# Reshaping a nanobody against the primase subunit PriX

The starting design was a 125-residue nanobody set against PriX, a noncatalytic subunit of DNA primase from Thermoprotei.

Target sequence: MSEEKDVLKDLLMNCSNDYNEKCIEVIDRFLEEVKEKISVKVKVKIDVRERYKWVEKIIDKGLPDGRKRFILKVLTPYLVNVLSLSDEEAFERLKEFIDNSCKNFNNCEKIYDSWLRGDIRRVRSKGLKPSKLDNLDEDLKEIIRKIIS

Starting nanobody: QVQLVESGGGSVQAGGSLRLSCAASGQTLNGFVVGWFRQAPGKEREGVAALLDLIDLTYYADSVKGRFTVSLDNAKNTVYLQMNSLKPEDTALYYCAANDVLALMGGEPNGFNYWGQGTQVTVSA

Backbone model:
């Protein structure tokens, strides 16, 4: 079987300096080799963003009630197993949601850092995925729908 | 629009290791072609390693193959160049450079449009 063409090599060798005609040719060949794979990956990436847009909106706005239920069922699984964030990045996004809930809705009861970190470990070890909005408790679902409308 | 900042350079004796970092701000590097380049005094800049993480492509120059490893930490938006078994010939100013593959698909004429400031690596005999 033929070896895979090394399209990155040609970019490295011909596009490291001021732009030139050889670099143009190399870019065209590079794109010919990768364009289908790139297009597939871009479509998947956009689809994930659209599917979870409502979750990002809730992080930004916070919740007036139901923070822990949302964290356990939706937010931590999304951060860890959909976005594949590190433990520290997931923790920071959880803190952002908690801070926004306090700031925007006066929902300021303490949630301890250790509880958040424990949830991150639980979700990562079990590979938990976020619950769908329609599967949440009715009171929580109604709160969320009001915020994301 | 992306800004690239290298770090991790320094002095080491032959046989040692260093890890260079290229931290990006503005956009995620996942969909960028990223290259590591180096330039020794009086020499032309040469490509060392390249990565396109989105579709799992890597390339290494023959002079560093088996000794250097390029990788991306998506969470930190940082590309690493792990350099092992360093030789005096590896002494150079190391740059990371990148361009968005979607910009290239849209007609961008530069293979590497964004460049860091460089970080010095010095390997003593």

Its second and third binding loops, CDR2 and CDR3, lay across a largely hydrophobic, helical face of the target, from Leu8 and Leu12 to Ile27, Phe30 and Ile38. The nanobody's framework met the target's Ser16. Residues are numbered sequentially along each chain, not by an antibody scheme. All structures and binding effects described here were computed, and none was measured in a laboratory.

## CDR2 and CDR3 on the hydrophobic face

The first variant combined L57D, L104D, P109L and G111A. Binder Leu57 had rested on target Leu8, Leu104 on target Ile27 and Leu31, and Pro109 on target Tyr19, while Gly111 only grazed the surface. The variant was predicted to bind far worse than the starting design, and no reliable pose emerged. Placing charged aspartates against hydrocarbon was a likely cost.

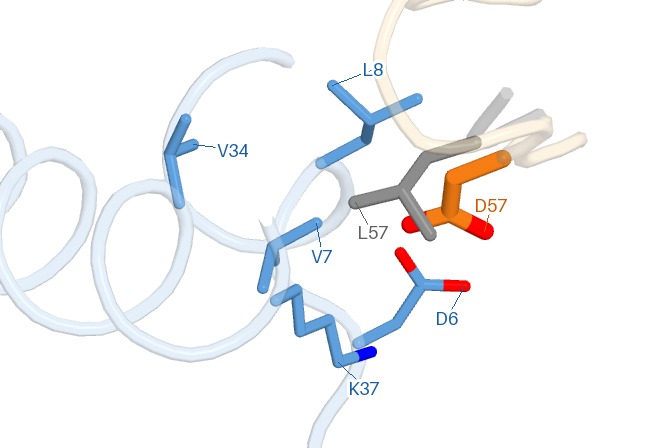
L57D near target Val7, Leu8 and Val34, with the old side chain gray, the new one orange and target residues blue. Each close-up shows one of several predicted models, with close polar atoms joined by dashes; the text goes by what most predictions agree on, which may be fewer bonds.

L104M came with F112L, which replaced a ring lying against the target's Leu11, Leu12 and Cys15. Predicted affinity was lower, and the pose shifted. Binder Met104 touched target Ile27 and Phe30, but Leu112 hardly reached target Cys15, suggesting that leucine filled the ring's place poorly.

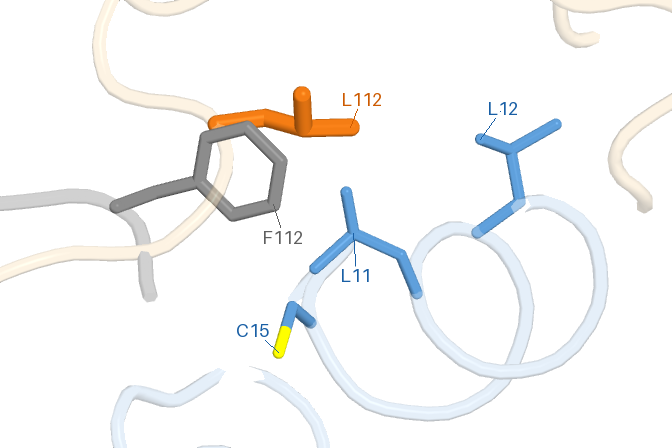
F112L beside target Leu11, Leu12 and Cys15.

Next came I55R, Y59H and M105L. The binder's Ile55 had contacted target Val34, Lys37 and Ile38; its Tyr59, target Asp6, Leu8, Lys9 and Leu12; and its Met105, target Lys35 and Ile38. Predicted affinity fell sharply, with no dependable pose. Arginine may have suited neither the nonpolar side chains nor the lysines nearby.

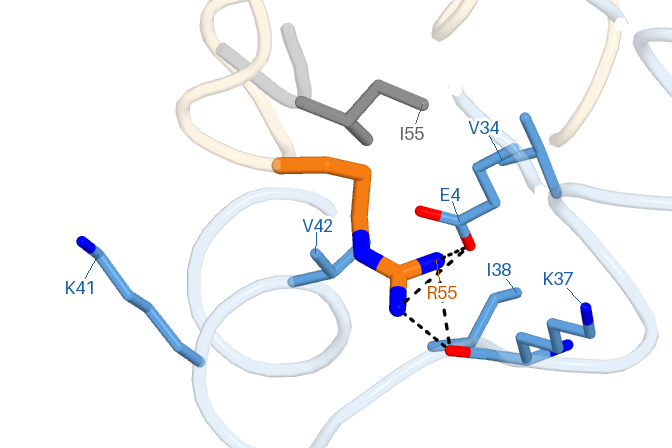
I55R among target Val34, Lys37, Ile38 and Lys41.

L51G, L54S, P109A and F112V shrank four side chains. Binder Leu51 had only brushed target Leu8, Leu54 had leaned on target Ile38 and Lys41, and Pro109 and Phe112 had covered the region from target Leu11 to Tyr19. This variant was predicted to bind much worse and could not be placed with confidence, plausibly because so much packing surface was gone.

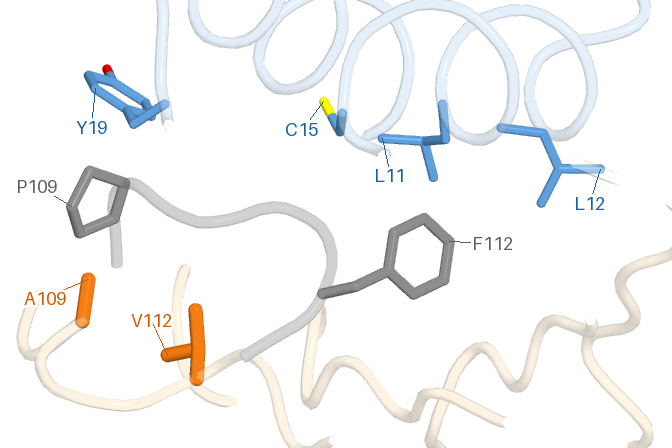
F112V and P109A, laid onto the earlier design's pose, near target Leu11, Leu12, Cys15 and Tyr19.

Another variant joined L52I and I55F to L57D and F112L. The binder's Leu52 had touched target Phe30, and its Ile55 and Leu57 had lain on target Val34 and Leu8, respectively. Predicted affinity was far lower, again without a trustworthy pose. Asp57 and Leu112 had each appeared in a weaker prediction already, but neither was tested alone.

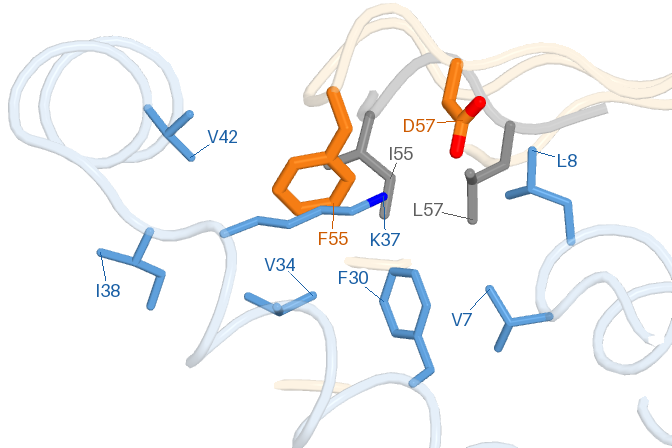
I55F and L57D near target Leu8, Phe30, Val34 and Ile38.

L51M, V101H and N110V followed. Of the old binder residues, only Val101 had packed firmly, against target Phe30 and Ile38; Asn110 skimmed target Tyr19 and Ile27. The combination was predicted to bind far worse, and its placement was uncertain. A polar histidine may have fitted badly on that oily patch.

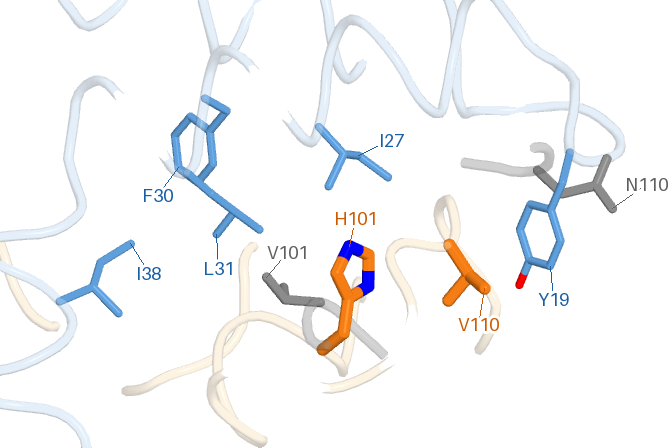
V101H and N110V near target Tyr19, Ile27, Phe30 and Ile38.

M105D and F112I altered the binder's contacts with target Lys35 and Ile38 on one side and Leu11, Leu12 and Cys15 on the other. The variant was predicted to bind worse. In a shifted pose, binder Asp105 found no lasting partner, Ile112 moved to target Asp18 and Tyr19, and the framework's Phe37 and Arg45 let go of target Ser16. The two original side chains may have helped hold the nanobody in register.

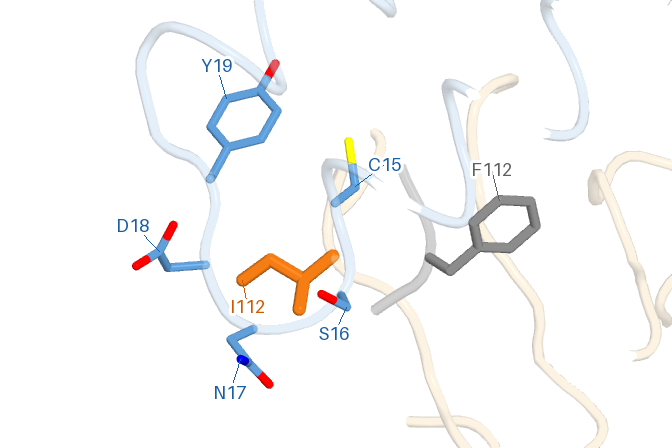
F112I, with the old binder laid onto the new pose, beside target Cys15, Asp18 and Tyr19.

## The two ends of CDR2

T58V and Y59E changed neighboring binder residues: Thr58 had just brushed target Leu8, while Tyr59 spread over target Asp6, Leu8, Lys9 and Leu12. Predicted affinity was higher, and this variant became the current lead. Binder Glu59 lay against target Lys5, Leu8 and Lys9, Val58 made only slight contact, and binder Asp62 gained a salt bridge to target Lys9. Negative charge near lysines may have helped, as may valine's preference for an extended backbone; the pair could not be separated.

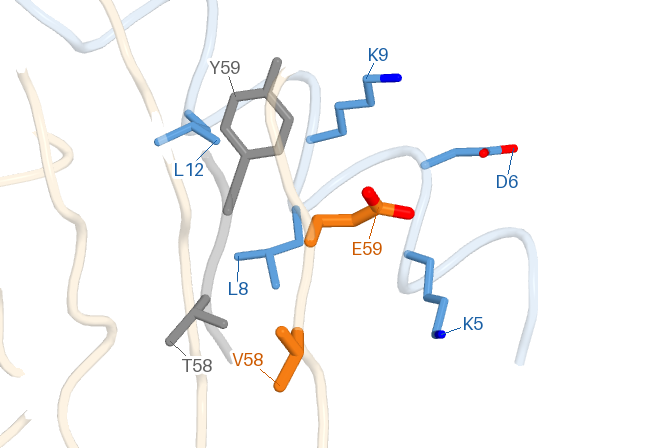
Y59E and T58V beside target Lys5, Leu8, Lys9 and Leu12.

L54Y and L102I replaced binder leucines that touched target Ile38 and Lys41, and target Val42, respectively. This variant was predicted to bind worse than the current lead. Both new residues kept those partners, and Tyr54 added a backbone hydrogen bond with target Lys41, so the contacts did not explain the decline.

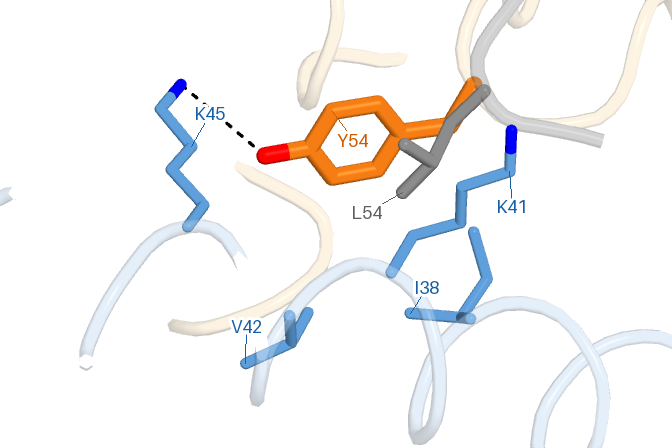
L54Y near target Ile38, Lys41, Val42 and Lys45.

## Around the target's Phe30 and Leu11

N30S, N99I, V101M and E108Q were made together. In the current lead, binder Asn30 only grazed target Lys45, Val101 touched target Ile38, and Asn99 and Glu108 had no stable partners. The variant was predicted to bind better, and all four substitutions were carried forward. Binder Ile99 packed against target Leu11, Met101 spanned target Phe30 and Ile38, and Ser30 hydrogen-bonded to target Lys45; Gln108 stayed unengaged. The binder's Val33, Leu52 and Leu57 also gained contact with target Phe30. Fuller hydrophobic coverage probably contributed.

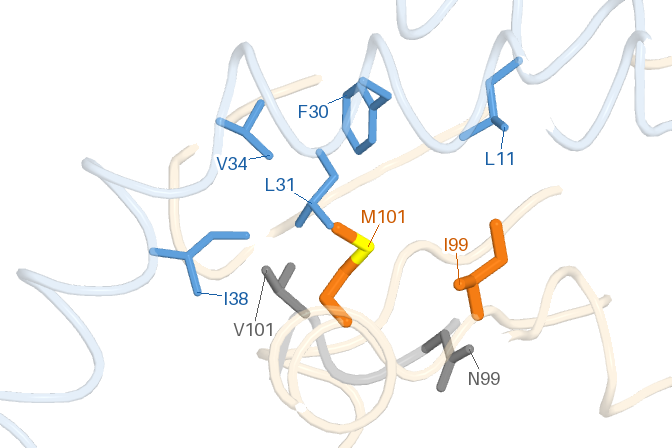
V101M and N99I near target Leu11, Phe30 and Ile38.

D56S and L57W replaced the binder's unengaged Asp56 and its Leu57, which by then touched target Glu4 and Phe30. Predicted affinity was lower. Trp57 reached target Val7, Leu8, Phe30 and Val34, but binder Ile55 lost target Val34 and Lys37, and binder Asp73 came close to the like-charged target Glu89. In this setting, the large ring may have gained its contacts at a neighbor's expense.

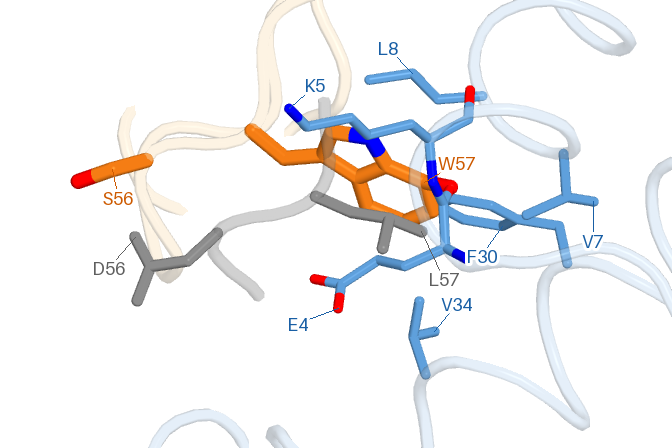
L57W and D56S near target Val7, Leu8, Phe30 and Val34.

L104A and F112T trimmed the binder leucine on target Ile27 and Leu31 and the phenylalanine on target Cys15. The variant was predicted to bind far worse, with no convincing pose. Such short side chains probably left both hydrophobic patches uncovered.

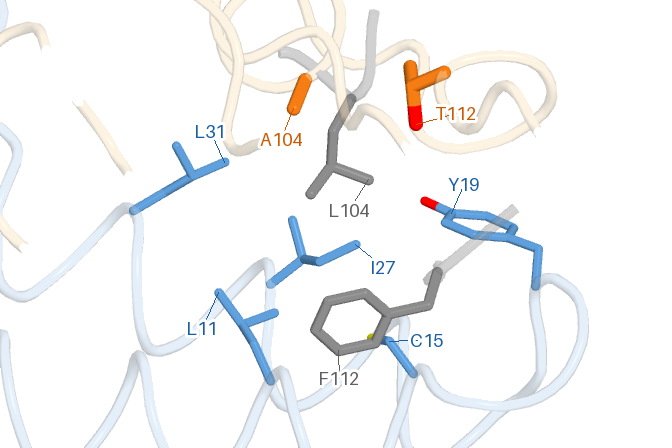
L104A and F112T near target Leu11, Cys15, Ile27 and Leu31.

## CDR2 and the target's N-terminal segment

D56S and L57W were tried again on the current lead, now with E59Y, which restored the original tyrosine. Binder Asp56 had no steady partner, Leu57 touched target Glu4 and Phe30, and Glu59 lay on target Lys5, Leu8 and Lys9. Predicted affinity was higher, making this the current lead.

Binder Trp57 lay against target Lys5, Val7, Phe30, Glu33, Val34 and Lys37. Tyr59 regained target Leu12, although binder Asp62 lost its salt bridge. The backbones of binder Ser56 and Val58 hydrogen-bonded to the target's backbone at Glu3 and, for Val58, also Lys5. Only position 59 distinguished this variant from the earlier Ser56/Trp57 one, so tyrosine was favored over glutamate in this setting, perhaps because it seated the loop where the tryptophan and the backbone pairing could both fit.

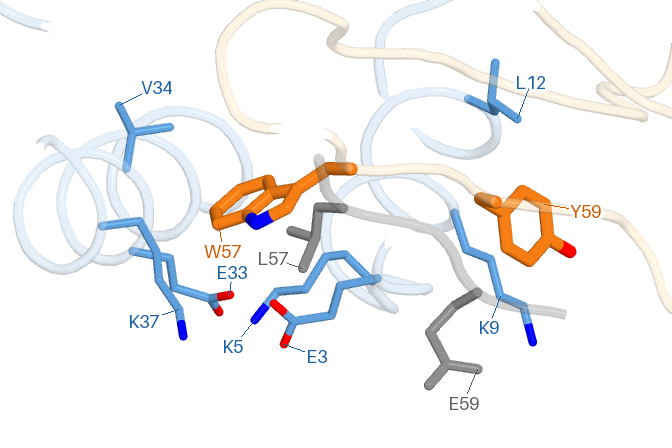
L57W and E59Y among target Glu3, Lys5, Lys9, Leu12, Val34 and Lys37.

S56E, W57L, V58T and D100N altered that backbone-paired stretch, its broadly packed tryptophan, and binder Asp100, which had a salt bridge to target Arg49. Predicted affinity dropped steeply. The backbone pairing and the salt bridge disappeared, Leu57 touched only target Glu4 and Leu8, and the binder's Tyr60 and Lys65 lost their bonds to target Glu4. The contacts with the N-terminal segment seemed to depend on one another.

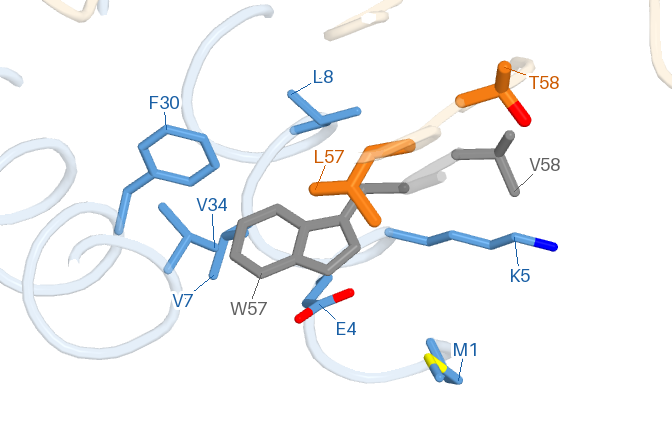
W57L and V58T near target Glu4, Lys5, Leu8 and Phe30.

## CDR1 and CDR3 near the target's Arg49

T28I, L102I, L104F and P109L formed another variant. Binder Thr28 had been unengaged, Leu102 lay on target Ile46 and Arg49, Leu104 on target Ile27, Phe30 and Leu31, and Pro109 on target Tyr19. It was predicted to bind worse. Yet Phe104 kept the same partners, Ile102 added target Glu50, Leu109 added target Ile27, and Ile28 reached target Arg49 and Glu56. These wider contacts left the result unexplained.

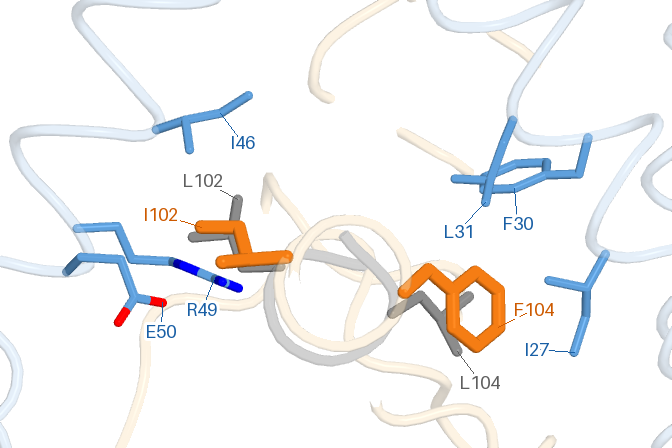
L104F and L102I near target Ile27, Phe30, Leu31, Ile46 and Arg49.

## What PriX wants from a binder

The best design was the one that brought together Ser56, Trp57 and Tyr59. Relative to the start, it carried N30S, D56S, L57W, T58V, N99I, V101M and E108Q. It was predicted to bind far better, with moderate confidence in the modelled interface.

Final nanobody: QVQLVESGGGSVQAGGSLRLSCAASGQTLSGFVVGWFRQAPGKEREGVAALLDLISWVYYADSVKGRFTVSLDNAKNTVYLQMNSLKPEDTALYYCAAIDMLALMGGQPNGFNYWGQGTQVTVSA

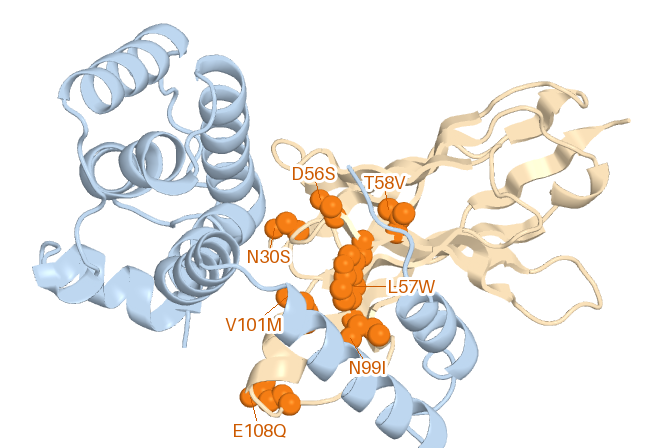
The final complex, with the target pale blue, the binder pale orange and side chains that differ from the start as orange spheres.

The predictions favored broad hydrophobic coverage by CDR3: binder Ile99 on target Leu11, Met101 on target Phe30 and Val34, Leu104 on target Ile27 and Leu31, and Phe112 on target Leu11, Leu12 and Cys15. In CDR2, they favored Trp57 together with Tyr59, covering the target's first helix and its Phe30 region, with Ser56 and Val58 pairing along the target's N-terminal backbone. Charges fitted at the rim, where binder Asp100 met target Arg49 and binder Lys65 met target Glu4.

The predictions went against variants that shrank Phe112, replaced Leu104, or put charged or polar side chains at binder positions 55, 57, 101 or 105, though these substitutions always came with others. Extra contacts alone did not ensure higher predicted affinity, and the tryptophan at 57 was favored only with tyrosine beside it at 59.